The target was an anti-sigma factor antagonist from a Flavobacteriales bacterium, possibly a single domain of the protein, with the sequence: MEFNYTLDKKKKHTVVKLIGNLIAENQTTELLNDIDEHIVDSFIYFVVDLSELDHMNSNGLNILINILTKSRNAGGETVITGLSEKISKLIVITKLNTVFAIADNQEEAVGMFNKEESWL

The starting design was a 93-residue minibinder: MSARERRRRRRYLELLEAFLEQAREFLRILRHKGKRGRRGEPERFLERSFEELAEIMEYVREEDPDDADFDEAFRRFARIYLRIFDGYEELLQ

Here is the predicted structure of the unmutated complex.
Amino acid sequence: MEFNYTLDKKKKHTVVKLIGNLIAENQTTELLNDIDEHIVDSFIYFVVDLSELDHMNSNGLNILINILTKSRNAGGETVITGLSEKISKLIVITKLNTVFAIADNQEEAVGMFNKEESWL
Amino acid sequence: MSARERRRRRRYLELLEAFLEQAREFLRILRHKGKRGRRGEPERFLERSFEELAEIMEYVREEDPDDADFDEAFRRFARIYLRIFDGYEELLQ
């Protein structure tokens, strides 16, 4: 089962697209390093797009939490978008649906950043 | 600490309390449905993991850490909570 990702710098945020199967923490070492580099470059707002993610387990949720805490520790924010029914159910049964900021699409996610007091 | 950061921390503290209660319920159910007299290493591991959750909660409540330390504690708490959830599902099979 393969996992891939892309990071796409926009004007004020980064879109992180997760692709394929995210089931083990060792699949994301490079991703988390790349996110750290974006934060160093002052890109601290992230949209995590799950629309091409076929499967995720609790290890995958740990990675999403890691991204969230990295962005918040830097003063930014993370919004999740592109949830499938399958992934949405996983978030609900673990009770993490109240932890993540979730948007229907990237436009809505960017709108959530515009409401943040620290967004410039 | 900004007003936004205070609201975020308050929300997360409430979630930590709810997660601790949920983790306790997982262990209570597992103990109730477990085989008679059975005390395996997987169950002891989950019991120790729950003790870790309680210690993190106590740290956050008593030490009132700064935002960076609070976010780190939250991340650790969430990781351990998900480990307990996974073990709970596995052991119920």
């Amino acid at each position: 089962m393969e996992f891939n990702y892309t990071l796409d710098k926009k004007k004020k945020h980064t879109v992180v697209k997760l692709i394929g199967n995210l089931i083990a923490e060792n699949q994301t070492t490079e991703l988390l390093n790349d996110i750290d580099e974006h934060i160093v470059d002052s890109f601290i707002y992230f949209v995590v797009d799950l629309s091409e993610l076929d499967h995720m387990n609790s290890n995958g949720l740990n990675i999403l939490i890691n991204i969230l805490t990295k962005s918040r520790n830097a003063g930014g924010e993370t919004v999740i978008t592109g949830l499938s029914e399958k992934i949405s159910k996983l978030i609900v049964i673990t009770k993490l649906n109240t932890v993540f900021a979730i948007a229907d699409n990237q436009e809505e996610a960017v709108g959530m950043f515009n409401k943040e007091e620290s967004w410039l | 600490m900004s007003a936004r950061e205070r609201r975020r921390r308050r929300r997360y503290l409430e979630l930590l309390e709810a997660f601790l209660e949920q983790a306790r319920e997982f262990l209570r159910i597992l103990r109730h449905k477990g085989k008679r007299g059975r005390r395996g290493e997987p169950e002891r591991f989950l019991e120790r993991s729950f003790e870790e959750l309680a210690e993190i909660m106590e740290y956050v409540r008593e030490e009132d850490p700064d935002d960076a330390d609070f976010d780190e504690a939250f991340r650790r708490f969430a990781r351990i909570y998900l480990r307990i959830f996974d073990g709970y599902e596995e052991l119920l099979q």

The site was largely helical. Its nonpolar part included target L61, I65, I93, L96 and V99, accompanied by polar residues such as E25, S58, R72 and T94 and by K95 in a loop. The binder met this surface with helices 1 and 3. All structures and binding effects described here were computed, and none was measured. Each step applied one replacement to the running best and was judged against it.

The first step, M57Q, altered a methionine in binder helix 2 that had no steady contact with the target. The variant was predicted to bind more tightly and became the running best. The glutamine made no steady contact either, so the interface did not explain the gain.

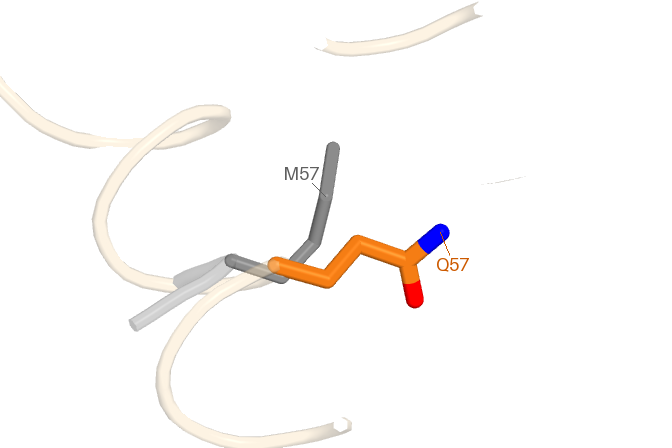
M57Q, with no target residue near enough to draw; close-ups show the old side chain in gray, the new one in orange and target residues in blue. Here and below, any dashes link polar atoms that lie close in one sampled model; only those that persist from model to model count as bonds in the text.

Q22M, in helix 1, replaced a glutamine that lay against target K95. Weaker binding was predicted, and the glutamine stayed. Methionine still rested on K95, while binder R11 lost its contact with target W119. A polar amide may have suited the neighborhood of a charged lysine better than a nonpolar chain did.

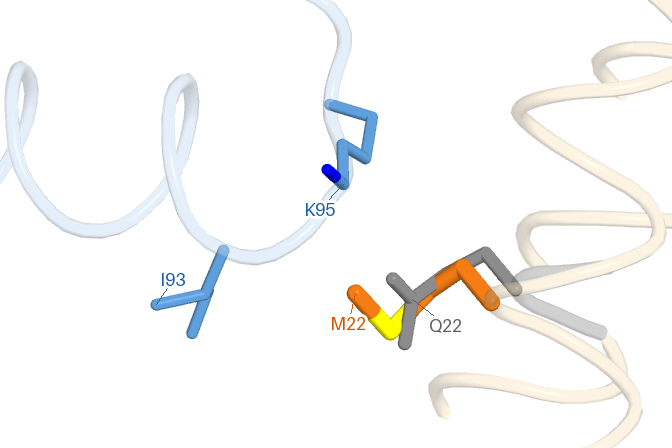
Q22M beside target I93 and K95.

In helix 3, D86T replaced an aspartate hydrogen-bonded to target S58. This variant was predicted to bind more weakly and was set aside. Threonine kept the hydrogen bond, which suggested that the charge or reach of the carboxylate also mattered.

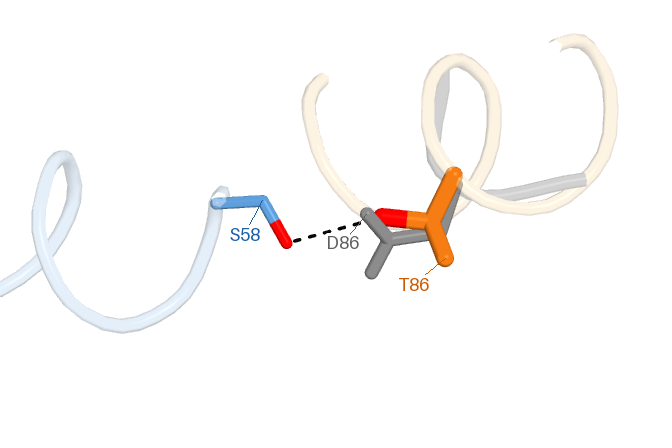
D86T with target S58.

Y88F removed the hydroxyl from a helix 3 tyrosine that made no steady target contact. Predicted binding was about the same, and the running best stood. Phenylalanine likewise stayed clear of the target. Binder R11 again left target W119, so that loss alone was unlikely to explain the Q22M result.

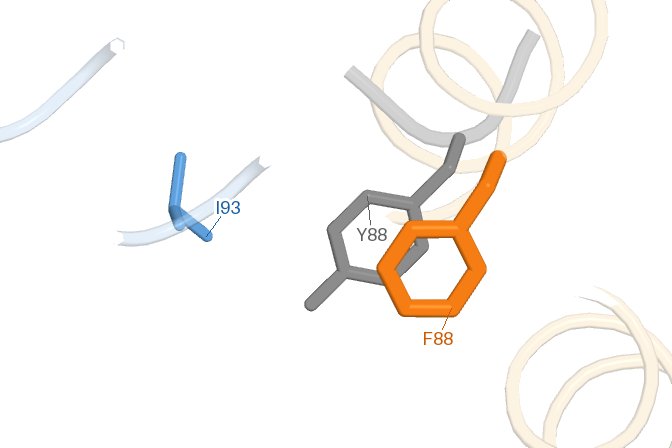
Y88F near target I93.

Step 5, A78V, enlarged a helix 3 alanine that sat against target I65. The design was predicted to bind more tightly, and the valine was carried forward. It made light contact with target N62, I65 and L96. Its extra methyl groups probably occupied space beside the nonpolar residues, although the contacts were faint at this stage.

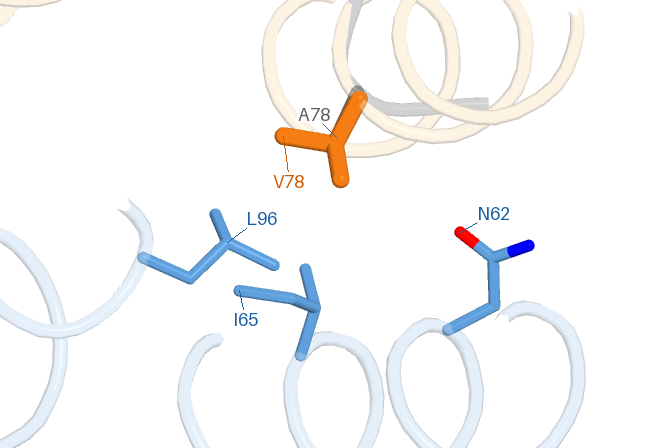
A78V among target N62, I65 and L96.

Y81N replaced a helix 3 tyrosine that both leaned on target T94 and hydrogen-bonded to its backbone. The variant was predicted to bind far more weakly and was discarded. No reliable bound arrangement emerged. Asparagine can form hydrogen bonds, but it presumably lacked the length and broad surface to do both of the tyrosine's jobs.

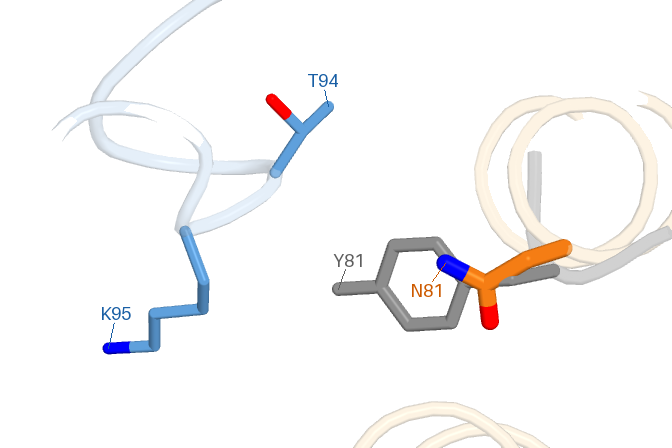
Y81N with target T94 and K95.

Further back along helix 3, R79F exchanged an arginine that formed a salt bridge with target E25. Predicted binding was essentially unchanged, so the arginine remained. The phenylalanine lay against target N62, and binder Y12 gained contact with target L120. Either the new packing offset the lost ion pair, or the pair had contributed little, as is common for salt bridges exposed to water.

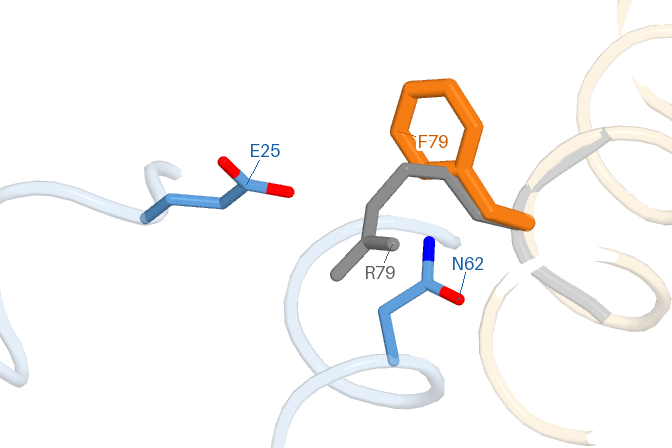
R79F with target E25 and N62.

R4H, near the start of helix 1, replaced an arginine that only grazed target L120. It made no appreciable difference to predicted binding and was not adopted. Histidine had no steady target contact, and binder Y12 again settled against L120. Position 4 seemed too peripheral to contribute much.

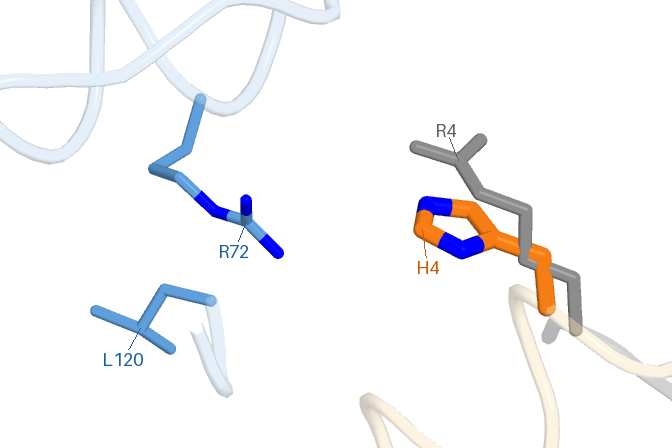
R4H near target R72 and L120.

Step 9 was F19E, at a helix 1 phenylalanine nestled against target K95, L96 and V99. Much weaker binding was predicted, and the replacement was rejected. The glutamate merely brushed K95, and the binder shifted on the target. Binder Y81 lost its hydrogen bond to the T94 backbone, and binder R75 lost its contacts with N66 and T69. New contacts from binder D71 to target N73 and from binder L82 to target N62 did not compensate. A carboxylate was probably a poor cover for this nonpolar patch, even with a lysine nearby.

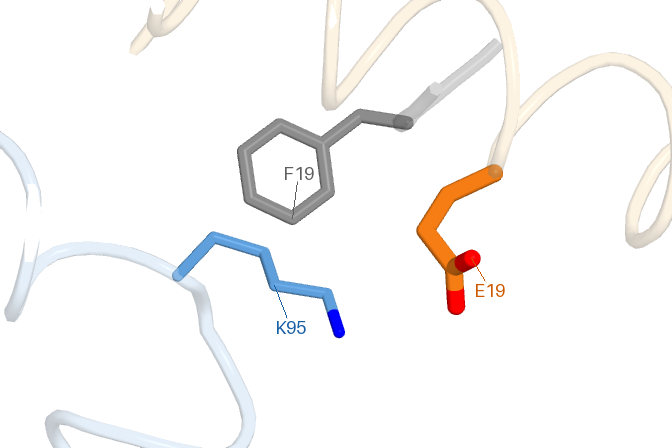
F19E with target K95, the old binder superimposed on the new pose.

F19R placed a positive charge at the same position, again removing the ring from target K95, L96 and V99. This design was predicted to bind far more weakly, and the phenylalanine was kept. The binder found no dependable placement. Since both charges fared badly, the likely common cause was the loss of a large hydrophobic side chain.

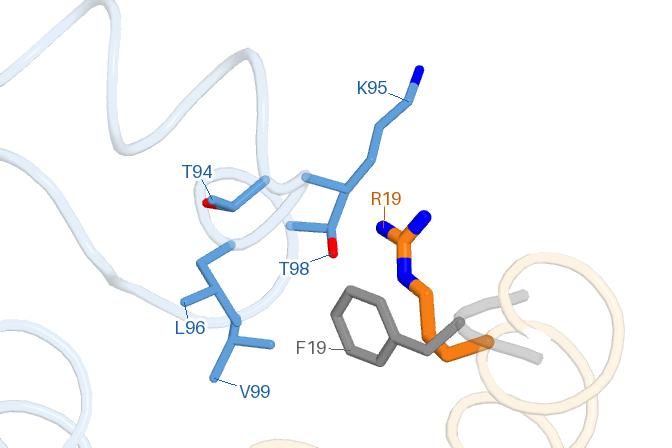
F19R superimposed on the earlier design's pose, with target T94, K95, L96, T98 and V99.

D86W returned to the aspartate that hydrogen-bonded to target S58. Predicted binding weakened greatly, leaving the running best as it was. Tryptophan spread across target N57, S58, L61 and L90 but gave up the hydrogen bond. Binder F85 lost contact with target L90, while binder D71 gained contact with target T69. Together with D86T, this suggested that the position favored a compact carboxylate, and that touching more of the target was no substitute.

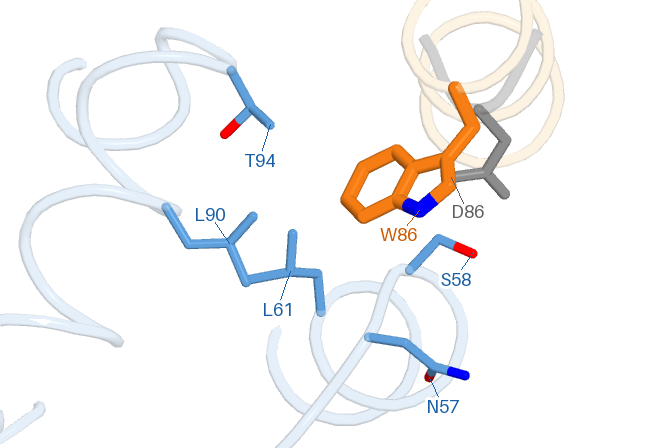
D86W among target N57, S58, L61, L90 and T94.

In step 12, D71Q replaced a helix 3 aspartate that made only glancing contact with target T69 and N73. The variant was predicted to bind more tightly and became the running best. Glutamine lay against target R72. In helix 1, binder Y12 and L15 came to rest on target L120, and binder R8 hydrogen-bonded to its backbone. In exchange, binder F74 left target I65, binder L82 left target S58, and binder R75 lost its hydrogen bond to target T69. The longer, neutral side chain may have helped by reaching R72 and letting helix 1 settle against the target's C-terminus.

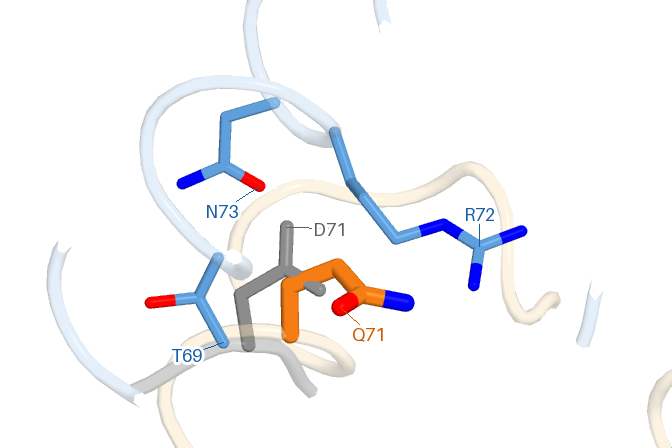
D71Q with target T69, R72 and N73.

E47D shortened a helix 2 glutamate that had no steady target contact. The variant was predicted to bind about as tightly as before and was not retained. Aspartate preserved the charge and also stayed away from the target, consistent with the lack of effect.

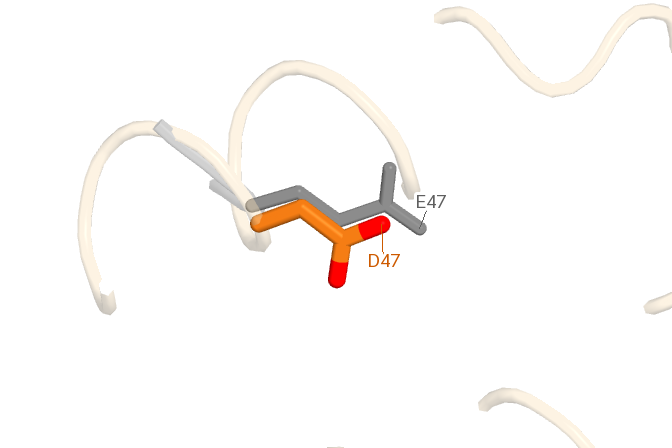
E47D, with no target residue close enough to draw.

Y81H put a smaller ring in place of the tyrosine that packed against target T94 and hydrogen-bonded to its backbone. Binding was predicted to be far weaker, and the tyrosine stayed. Histidine preserved the hydrogen bond but not the packing. Binder R8 and L15 lost target L120 and binder R75 lost target T69, although binder L82 gained target N62. The hydrogen bond alone therefore seemed insufficient without the larger ring.

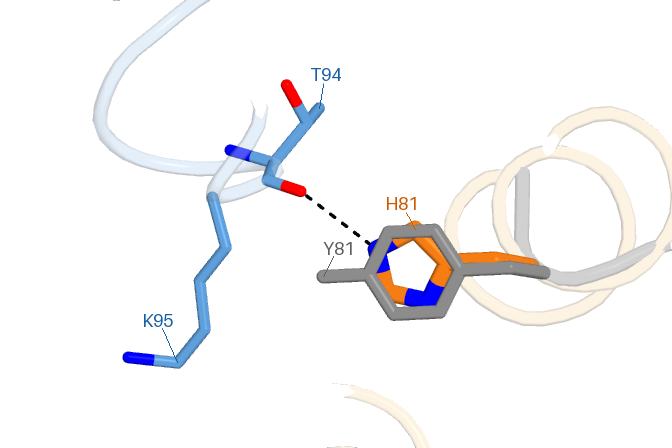
Y81H with target T94 and K95.

Y12I altered a helix 1 tyrosine that had initially hydrogen-bonded to target R72 and now rested on target L120. The design was predicted to bind much more weakly and was dropped. Isoleucine made no steady target contact. Binder R8 and L15 also parted from L120, and binder Q71 from R72, while binder L82 regained target S58. The tyrosine's reach appeared to support this whole end of the interface in a way that a shorter hydrophobic side chain could not.

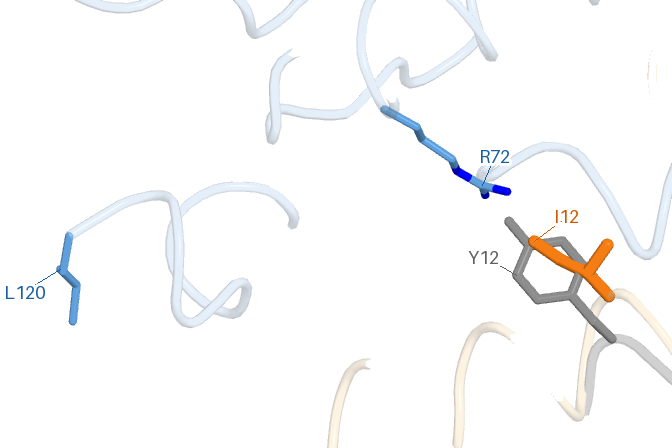
Y12I with target R72 and L120.

Y81T substituted a small, branched side chain for the tyrosine that lay on target T94 and bonded to its backbone. It was predicted to bind far more weakly and was not kept. No trustworthy complex was obtained. Threonine offered a hydroxyl, but probably too close to the helix to stand in for that of tyrosine. Like asparagine and histidine, it lacked the full length and ring surface.

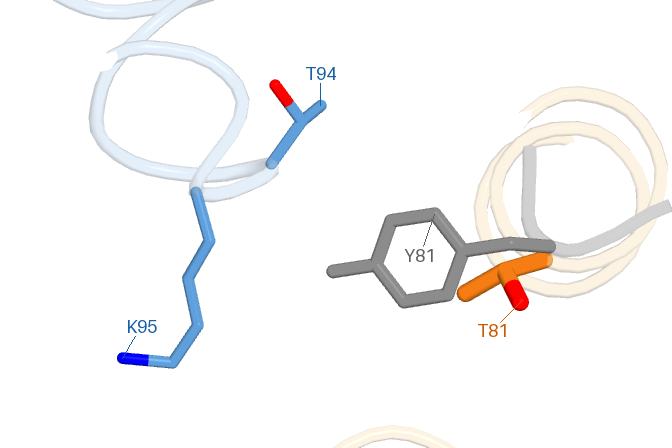
Y81T superimposed on the earlier design's pose, with target T94 and K95.

The best design overall combined M57Q+D71Q+A78V and was predicted to bind far more tightly than the start. Its interface was modelled with confidence, with binder V78 now seated against target I65 and L96. Its sequence was: MSARERRRRRRYLELLEAFLEQAREFLRILRHKGKRGRRGEPERFLERSFEELAEIQEYVREEDPDDADFQEAFRRFVRIYLRIFDGYEELLQ

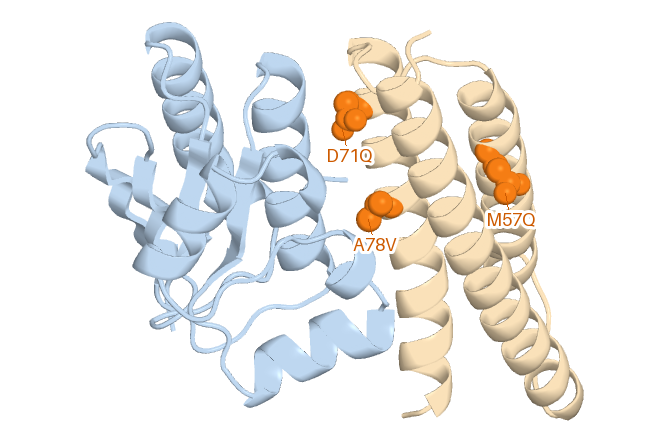
The final complex, with the target in pale blue, the binder in pale orange and the side chains that differ from the start as orange spheres.

For this target, the predictions favored large aromatic side chains at three binder positions: F19 over target K95, L96 and V99; Y81 against T94 and bonded to its backbone; and Y12 against L120. Binder L15, F74, L82 and F85 supplied further nonpolar packing, though they were never varied. Valine was preferred to alanine at binder position 78. The favored polar residues were aspartate at 86, facing target S58, and glutamine at 22 and 71, beside target K95 and R72 respectively. The salt bridge from binder R79 appeared replaceable, and glutamine at 57 helped for reasons the contacts did not reveal. The predictions weighed most heavily against a charge at 19, smaller side chains at 12 or 81, and a bulky ring at 86.